# Residue Choices in an Antibody Fv Against an Archaeal Peptidyl-tRNA Hydrolase

The most distinctive residue of this site is a tryptophan: a broad, greasy side chain on a helix, with a glutamate beside it and a proline close by. The target is peptidyl-tRNA hydrolase from Archaea, and the binder is an antibody Fv, a paired heavy and light variable domain. Every structure and every outcome below is a computer prediction; none has been measured.

Target sequence: MNSADDEIKFVVVVRKDLGMGVGKIAGQVGHACSTVVWENPDRVANWFKYGNQKKAILKVQSESELIEIIKKAQAYGIITTIIRDAGKTQIEPNTMTCCGFGPDYSTKLDRLTGHLKLL

Starting design: VH: EVQLVESGGGVVQPGRSLRLSCAASGFTLGRFNMHWVRQAPGKGPEWVAVINWSGTEAHSADSVKGRFTISRDNSFNTLYLQMNSLGPEDTAVYYCARPYSSLGNFNYAGYLAFWGQGTLVTVSS VL: QSVLTQPPSVSGAPGQRVTISCTGSSSNIGGGYLVHWYQQLPGRAPKLLIFDNNIQMSGVPDRFSGSKSGTSASLAITGLQTEDEAYYYCQSADSDSGSLVFGGGTKVTVL

Here is the predicted structure of the unmutated complex.
């Protein structure tokens, strides 16, 4: 694909159903961003260089909804960065709180997450 | 794509040593904790050792503690397992493996998403 | 020695359901550690099938499913097919040993 007009972005999908406060959400999104950069330095280079680190923060209302998106992302070859936090779940440690998708071209990511609402 | 290739296996007599290597490609080895896992014939996998991303901390299974040393050279994208004082119980296919994510500290409660094809070590008495 | 206990074998006819148990303790599965499942074909490395209790890897059919309860976990295969004949291993982490722990494996035979 000629990328001259197709933006590069990183999408983070947050579990709204967990009722996290704004500071907690910001921390979890930050964790997704730092992790994808740490794990994938070569693959994020264009996001830094040409994409201005553009981010879109979206929401879902259940773990199963998020898992379905993760499975589709894997099938599309999109990087998934699953973030878990044991501190908010008294019954099960390692509760999935959000997942990062990409960075990748906006056209490709929109097939995956274009139906979701902004957080 | 993530690729792991083990080498250095072979047939050795009890009491001898071997050094295994694992060549990594498609990712930066120094960004991930790395594991060795072995599988004896007809048995399930057995975790052997882990080393953190920088190589400053390592842990090994009690069954190999004091005999096996995991190490890494991040400049050559290579993981190592030095195996000393080998016995028949060490006969196995040895795999290097990478977790999917670097999330979490050295406490390796994750899963091993990428495995090499393994190298066979046979300790013949 | 396997920290997690699996039956050595299970069998079923094509189209049937089989279930593989994975029994641990309070130091691993019962302590809240996640369970993962691997498929191993003869002469091949283990391949991750299910991670984080119930999430299928890409390319894994929905007929493979995982669950966890108490100190135990289970892998179910519905609509059993001949290519499902393989060894299956569960894996978790263990706080007592500070290590990853595996089951001894279950051979699935398709009759």
């Amino acid at each position: 694909m000629n990328s001259a007009d197709d933006e590069i972005k990183f999408v983070v999908v947050v579990r709204k159903d967990l009722g996290m406060g704004v500071g907690k959400i910001a921390g979890q999104v930050g964790h997704a961003c730092s992790t994808v950069v740490w794990e994938n330095p070569d693959r994020v280079a264009n996001w830094f260089k040409y994409g201005n680190q553009k981010k879109a923060i979206l929401k879902v209302q259940s773990e199963s909804e998020l898992i379905e998106i993760i499975k589709k992302a894997q099938a599309y070859g999109i990087i998934t960065t699953i973030i878990r936090d044991a501190g908010k779940t008294q019954i099960e440690p390692n509760t999935m709180t959000c997942c990062g998708f990409g960075p990748d071209y906006s056209t490709k990511l929109d097939r995956l997450t274009g139906h979701l609402k902004l957080l | 794509e993530v690729q792991l290739v083990e080498s250095g296996g072979g047939v050795v007599q009890p009491g001898r040593s071997l050094r295994l290597s694992c060549a990594a490609s498609g990712f930066t080895l120094g960004r991930f904790n790395m594991h060795w896992v072995r599988q004896a014939p007809g048995k399930g996998p057995e975790w052997v050792a882990v080393i953190n991303w920088s190589g400053t901390e390592a842990h090994s299974a009690d069954s190999v503690k004091g005999r096996f040393t995991i190490s890494r050279d991040n400049s050559f994208n290579t993981l190592y397992l030095q195996m000393n004082s080998l016995g028949p119980e060490d006969t196995a296919v040895y795999y290097c493996a990478r977790p999917y994510s670097s999330l979490g500290n050295f406490n390796y409660a994750g899963y091993l998403a990428f495995w090499g094809q393994g190298t066979l070590v046979t300790v013949s008495s | 020695q396997s920290v997690l206990t699996q039956p050595p074998s299970v069998s079923g006819a094509p189209g049937q359901r089989v279930t593989i148990s994975c029994t641990g303790s309070s130091s691993n599965i019962g302590g809240g550690y996640l369970v993962h499942w691997y498929q191993q074909l003869p002469g091949r490395a283990p391949k991750l099938l299910i991670f984080d209790n119930n999430i299928q890897m890409s390319g894994v059919p929905d007929r493979f499913s995982g669950s966890k309860s108490g100190t135990s976990a289970s892998l179910a295969i519905t609509g059993l097919q001949t290519e499902d004949e393989a060894y299956y291993y569960c894996q978790s982490a263990d706080s007592d040993s500070g290590s990853l722990v595996f089951g001894g494996g279950t051979k699935v035979t398709v009759l």

Antibody residues are counted sequentially along each chain and always carry the word heavy or light; residues without it belong to the target. The tryptophan is W38, its neighbours E39 and P41. In the starting model the heavy chain covers this helix: R31 and W53 pack against W38, while S101 and S102 hydrogen-bond to E39. The light chain covers the other side, where L34 packs on R84 and N94, D52 forms a salt bridge with R84, and I55, Q56 and S58 meet the helix residues I67, K71 and Q74. Each candidate below is compared with the incumbent, the best design at that point.

## 1. Heavy R31F

This substitution is in CDR-H1. Heavy R31 packs on W38 and P41, and hydrogen-bonds to W38 through both its side chain and its own backbone. The candidate is predicted to bind far more weakly, so the starting design remains the incumbent. The model gives no trustworthy placement for F31. A likely reason is that phenylalanine, though able to pack on tryptophan, has no polar group to replace arginine's side-chain hydrogen bond.

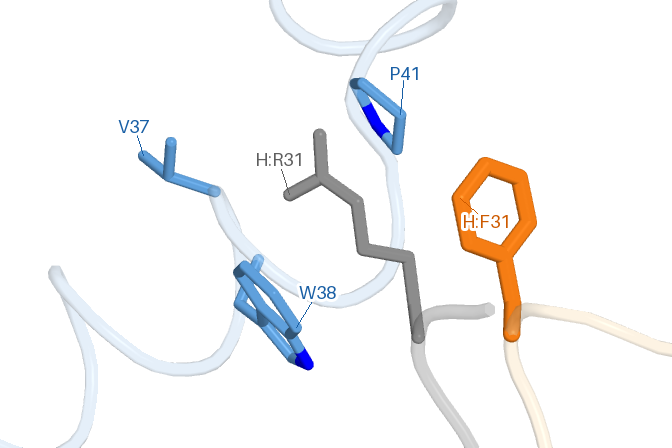
Close-up of heavy R31F with target residues V37, W38 and P41; the old side chain is gray, the new one orange and the target blue. Each close-up shows one of several predicted models, with close polar atoms joined by dashes; some don't hold up in repeat predictions, and the text doesn't count them.

## 2. Heavy S102R

In CDR-H3, heavy S102 packs on E39 and hydrogen-bonds to it through both backbone and side chain. Arginine is the substitution here. The predicted effect is strongly negative, and the incumbent stands. R102 has no reliable modelled position. Its positive charge ought to suit E39, so the likelier problem is size, a long side chain replacing a very small one.

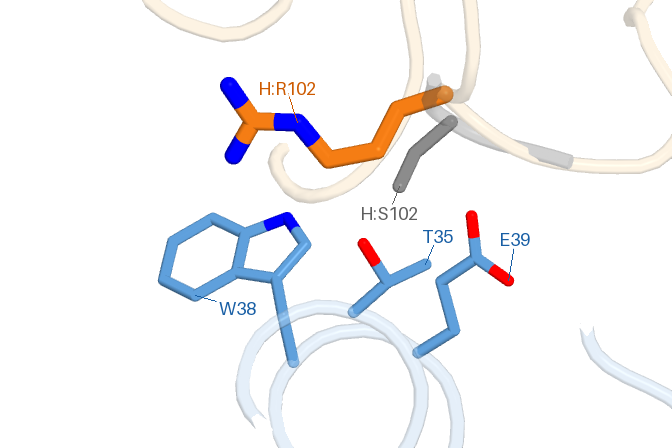
Close-up of heavy S102R with target residues T35, W38 and E39.

## 3. Heavy T28V/S102P, light L34Q/S58Y

Four substitutions arrive together. Heavy T28 has no steady contact, and heavy S102 holds E39 as before. Light L34 packs on R84 and N94, while light S58 packs on Q74 and bonds to it through its backbone. The candidate comes out behind in the prediction and is not carried forward. None of the new residues is placed with confidence. Proline's rigidity at heavy 102 may disturb the contacts with E39, but the four effects cannot be separated.

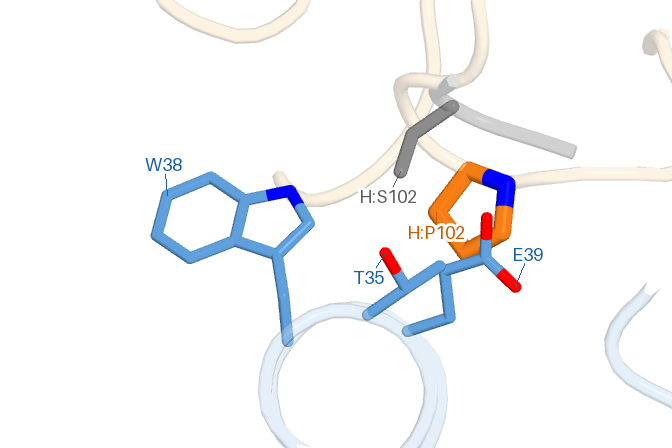
Close-up of heavy S102P, with the variant laid onto the earlier design's pose, and target residues T35, W38 and E39.

## 4. Heavy W53H/S54D/L103M/N105S

Heavy W53, in CDR-H2, packs on W38, and heavy L103, in CDR-H3, packs on T35 and I83. Heavy S54 and N105 make no steady contact. This candidate is predicted to bind more weakly, leaving the incumbent in place. The modelled interface is too uncertain to assign new contacts. Histidine offers a smaller, more polar surface to W38 than tryptophan does, which may contribute, though the other three substitutions could matter as much.

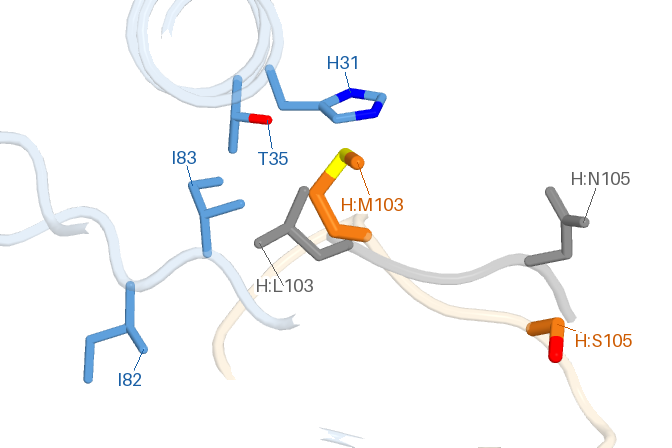
Close-up of heavy L103M and N105S with target residues H31, T35, I82 and I83.

## 5. Heavy T28G/R31K/F32W, light L34F

Three of these substitutions fall in CDR-H1. Heavy R31 bonds to and packs on W38, heavy F32 packs on E39, and heavy T28 touches nothing steadily. On the light chain, L34 packs on R84 and N94. The predicted effect is negative, and large; the incumbent is retained. No new contact can be read with confidence. Lysine keeps the positive charge of R31 but lacks arginine's broad, flat end group, a possible handicap against W38 that this combination cannot isolate.

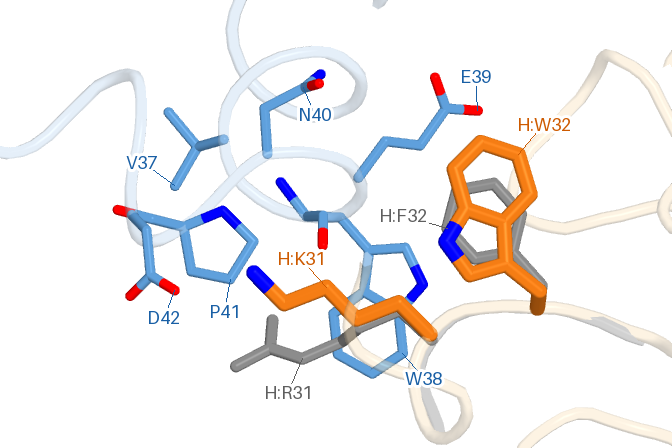
Close-up of heavy R31K and F32W, with the variant laid onto the earlier design's pose, and target residues V37, W38, E39, N40, P41 and D42.

## 6. Heavy R31Y/W53D, light D52E/I55D

Both heavy positions pack on W38, and R31 also hydrogen-bonds to it. Light D52, in CDR-L2, forms the salt bridge with R84, and light I55 packs on I67. The candidate falls far behind in the prediction, and the starting design still leads. Its binding pose is unresolved. Aspartate at heavy 53 and light 55 would set a charge against greasy W38 and I67, a plausible cost, although the blame remains shared.

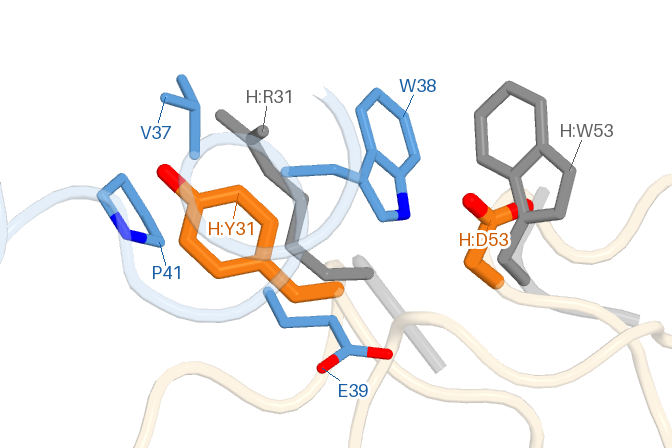
Close-up of heavy R31Y and W53D, with the variant laid onto the earlier design's pose, and target residues V37, W38, E39 and P41.

## 7. Light Y33Q

Light Y33 lies in CDR-L1 and has no steady contact with the target. Glutamine replaces it. This candidate comes out ahead in the prediction and becomes the new incumbent. Q33 now grazes N94. Two polar amide side chains are compatible neighbours, but so slight a contact explains the gain only in part.

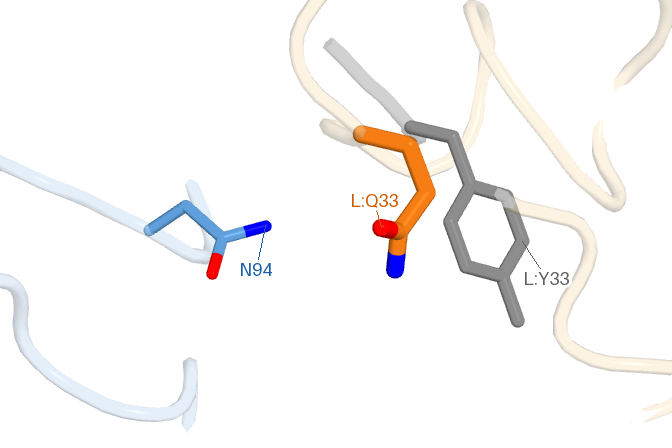
Close-up of light Y33Q with target residue N94.

## 8. Heavy R31F/Y100T, light G31M/Q33M

Heavy R31 keeps its bonds and packing at W38. Heavy Y100, in CDR-H3, lightly touches E39 and T80, and light Q33 grazes N94; light G31 has no steady contact. The candidate is predicted to bind much more weakly, so light Q33 stays in the incumbent. None of the four replacements settles into a dependable position. Heavy R31F was also strongly unfavourable alone, so it probably contributes here; the other three remain untested individually.

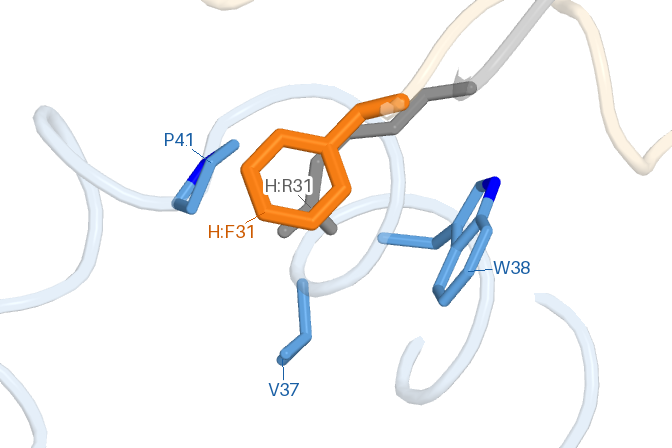
Close-up of heavy R31F with target residues V37, W38 and P41.

## 9. Heavy F32S, light Q33I/L34W/I55M

Heavy F32 packs on E39. On the light chain, Q33 grazes N94, L34 packs on R84 and N94, and I55 packs on I67. The predicted effect is strongly negative, and nothing is carried forward. The model does not support any particular set of new contacts. Tryptophan is much bulkier than leucine and may not fit between light 34 and the target, but this is only one of four changes.

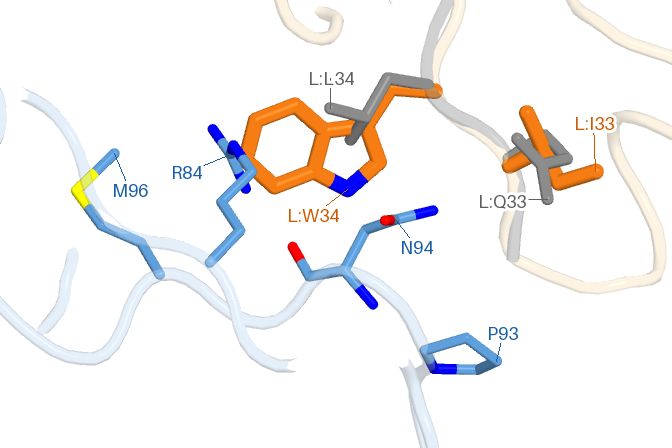
Close-up of light L34W and Q33I, with the variant laid onto the earlier design's pose, and target residues R84, P93, N94 and M96.

## 10. Heavy T28P/W53F/A58K/A109P

Only heavy W53 has a steady contact beforehand, packing on W38. Heavy T28, A58 and A109 have none. The candidate is predicted to bind more tightly, and all four substitutions enter the incumbent. P28 now packs on P41, F53 still packs on W38, and P109 grazes N94, while K58 stays clear of the target. The added nonpolar contact at P41 may help, but the gain belongs to the group.

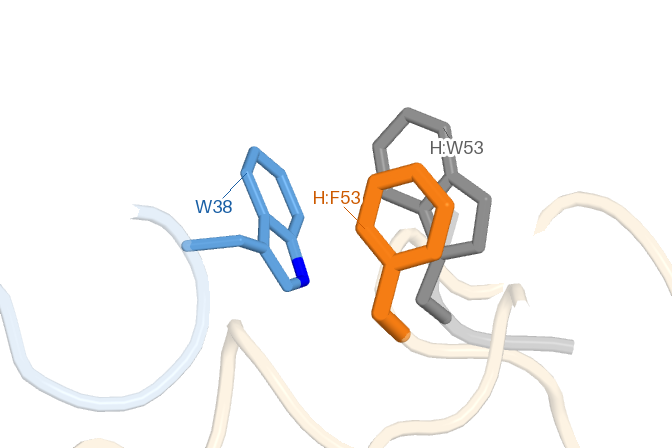
Close-up of heavy W53F with target residue W38.

## 11. Heavy F32L/F53L/Y108R, light F51Y

In the incumbent, heavy F32 packs on E39, heavy F53 on W38 and heavy Y108 on R84. Light F51, a framework residue, packs on I82. This candidate comes out behind, and the incumbent is unchanged. L32 loses its contact, L53 still packs on W38, and Y51 keeps I82 while adding a hydrogen bond to Q74. R108 gives up R84 for a faint touch on N94; repulsion between two positive charges is a likely reason for that shift.

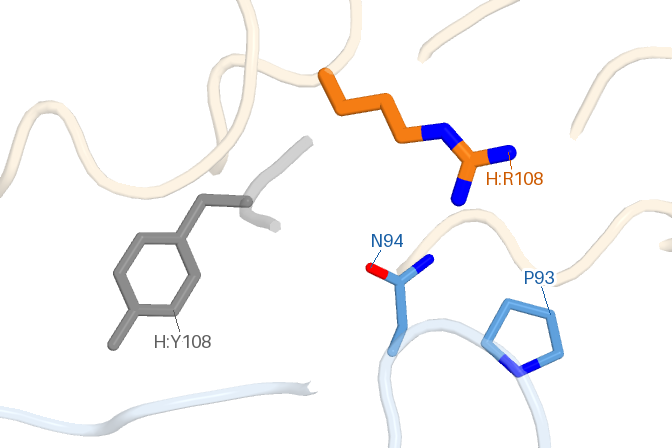
Close-up of heavy Y108R, with the old binder laid onto the new pose, and target residues P93 and N94.

## 12. Heavy P28A/R31K/N107H, light G31R

Heavy P28 packs on P41, heavy R31 bonds to and packs on W38, and heavy N107 packs on R84. Light G31 grazes P93. The candidate is predicted to bind far more weakly and is set aside. K31 keeps only the side-chain hydrogen bond to W38, A28 and H107 lose their contacts, and light R31 still just grazes P93. Heavy S102 gains a hydrogen bond to W38, but heavy F32 and F53 lose their packing. Lysine's slimmer end group may cover W38 less well, though the substitutions act together.

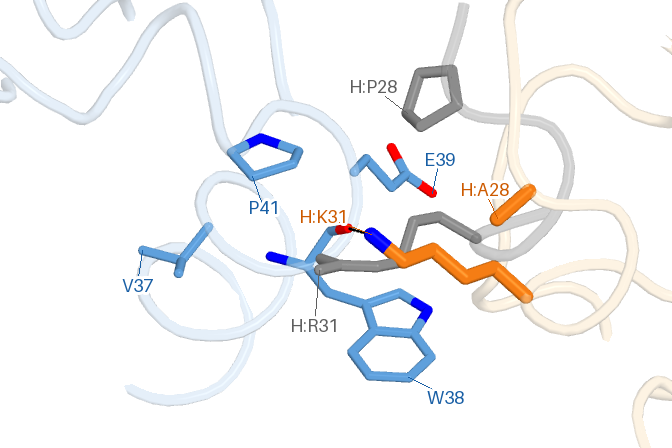
Close-up of heavy R31K and P28A with target residues V37, W38, E39 and P41.

## 13. Heavy Y100R

Heavy Y100 hydrogen-bonds to T80. Arginine is substituted here alone. The predicted effect is positive, and R100 joins the incumbent. It keeps the bond to T80, as a long polar side chain plausibly can. Elsewhere, heavy L103 now packs on W38 and bonds to E39 through its backbone, and the backbone of light Q56 bonds to Q74. These shifts may account for the gain better than the unchanged contact at T80.

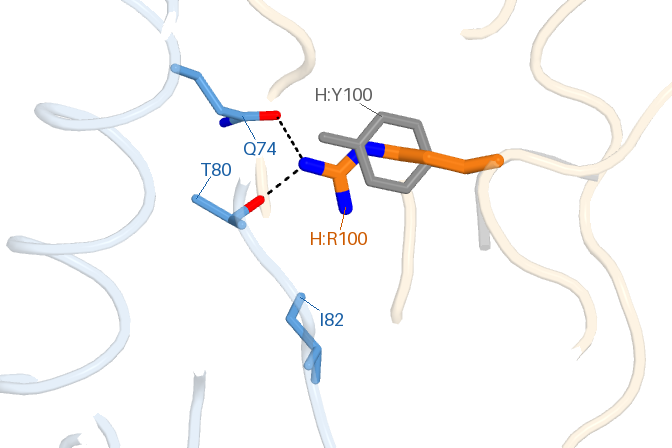
Close-up of heavy Y100R with target residues Q74, T80 and I82.

## 14. Heavy L103A

Heavy L103 packs on W38 and bonds to E39 through its backbone. Alanine removes most of the side chain. The prediction is essentially level with the incumbent, which is kept. A103 packs on T35 instead and retains the backbone bond to E39. That surviving bond, which does not depend on the side chain, may be why so little changes.

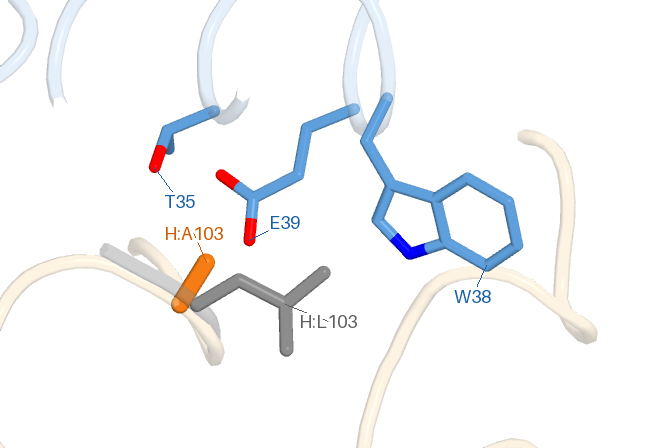
Close-up of heavy L103A with target residues T35, W38 and E39.

## 15. Heavy R31P/N105P, light G32A/F51E

Heavy R31 holds W38 and heavy N105 packs on R84. Light G32 bonds to N94 through its backbone, and light F51 packs on I82. The candidate falls far behind in the prediction, so the incumbent holds. Its contacts cannot be modelled with confidence. Glutamate would place a charge against greasy I82, one plausible penalty among four substitutions.

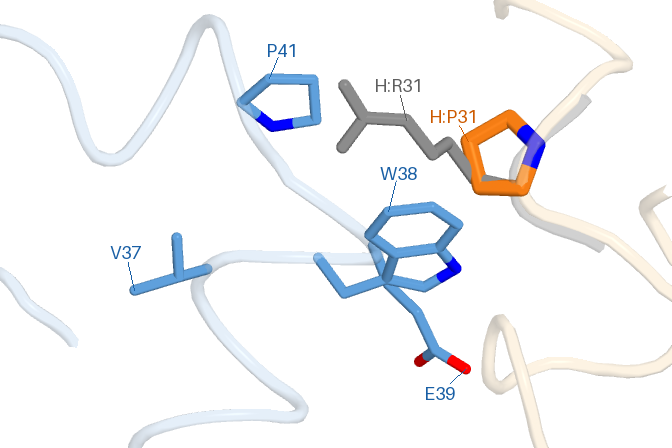
Close-up of heavy R31P, with the variant laid onto the earlier design's pose, and target residues V37, W38, E39 and P41.

## 16. Light L34P

Light L34 packs on R84 and N94, and proline now replaces it alone. The candidate is predicted to bind far more weakly; leucine stays. P34 only grazes N94 and loses R84, while heavy L103 gains packing on T35. Proline's compact, rigid ring probably cannot reach as leucine does.

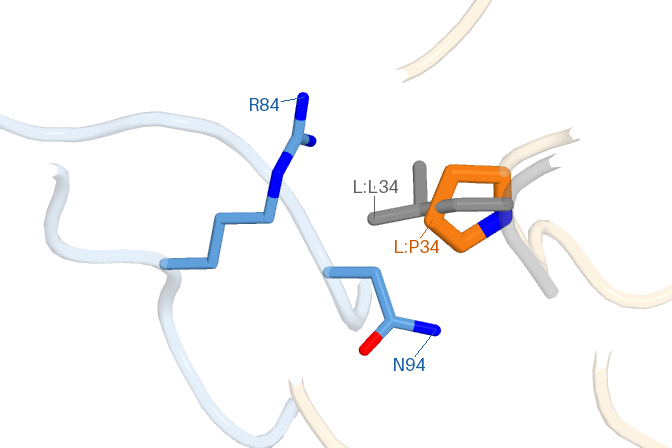
Close-up of light L34P with target residues R84 and N94.

## 17. Heavy R31N

Heavy R31 packs on W38 and hydrogen-bonds to it through side chain and backbone. Asparagine is shorter and uncharged. The candidate comes out behind in the prediction, and the incumbent keeps its arginine. N31 retains all three kinds of contact, so these do not explain the result. Nearby, heavy S102 gains packing and a hydrogen bond at E39, while heavy L103 loses W38 and its backbone bond to E39. The loss of arginine's reach and charge may also matter.

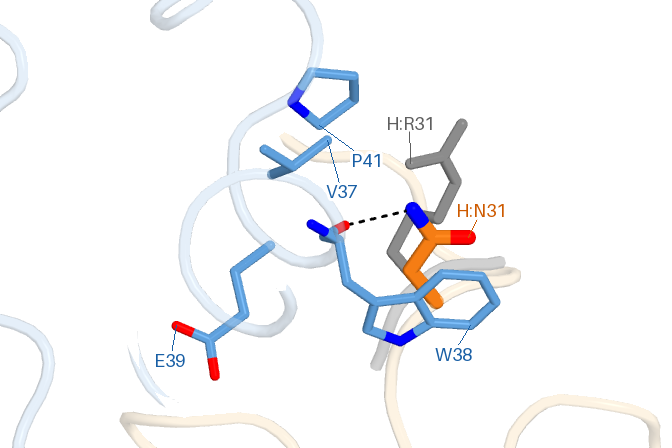
Close-up of heavy R31N with target residues V37, W38, E39 and P41.

## The best design and what this target wants

The best design is the incumbent after heavy Y100R. It carries heavy T28P, W53F, A58K, Y100R and A109P with light Y33Q, and is predicted to bind far more tightly than the starting design. Confidence in its modelled interface is moderate.

Final design: VH: EVQLVESGGGVVQPGRSLRLSCAASGFPLGRFNMHWVRQAPGKGPEWVAVINFSGTEKHSADSVKGRFTISRDNSFNTLYLQMNSLGPEDTAVYYCARPRSSLGNFNYPGYLAFWGQGTLVTVSS VL: QSVLTQPPSVSGAPGQRVTISCTGSSSNIGGGQLVHWYQQLPGRAPKLLIFDNNIQMSGVPDRFSGSKSGTSASLAITGLQTEDEAYYYCQSADSDSGSLVFGGGTKVTVL

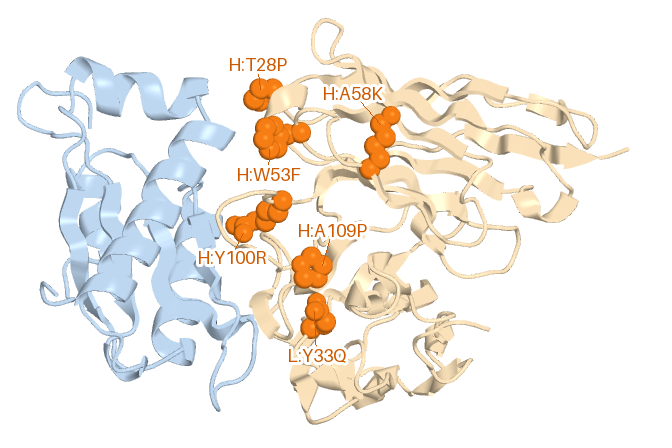
The whole final complex, with the target pale blue, the binder pale orange and the side chains that differ from the start shown as orange spheres.

The predictions favor a heavy chain built around W38. Arginine at heavy 31 has the strongest support: phenylalanine and asparagine each fall behind alone, and lysine, tyrosine and proline appear only in losing combinations. An aromatic residue at heavy 53 looks suitable, since phenylalanine sits in a winning group, while histidine, aspartate and leucine occur in losing ones. Proline at heavy 28 adds contact with P41, though its own benefit is unproven.

Around E39, the predictions favor a small polar residue at heavy 102, with arginine clearly disfavored. Heavy F32 is best kept, on weaker evidence from mixed candidates. Heavy 100 favors arginine, a long side chain that can hydrogen-bond to T80. Heavy 103 is more forgiving, as alanine performs about as well as leucine.

On the light chain, a mid-sized, flexible, greasy leucine at 34 is favored against R84 and N94; proline fails there alone, and glutamine, phenylalanine and tryptophan fail in company. Glutamine at light 33 is preferred to tyrosine. Light D52 should keep its negative charge opposite R84, and light F51 and I55 their greasy surfaces against I82 and I67, although those positions were varied only within groups.

What to avoid, as far as these predictions reach, is losing arginine at heavy 31, bulk at heavy 102 and proline at light 34. More tentatively, they also disfavor charge against the greasy patches and a positive side chain at heavy 108, near R84.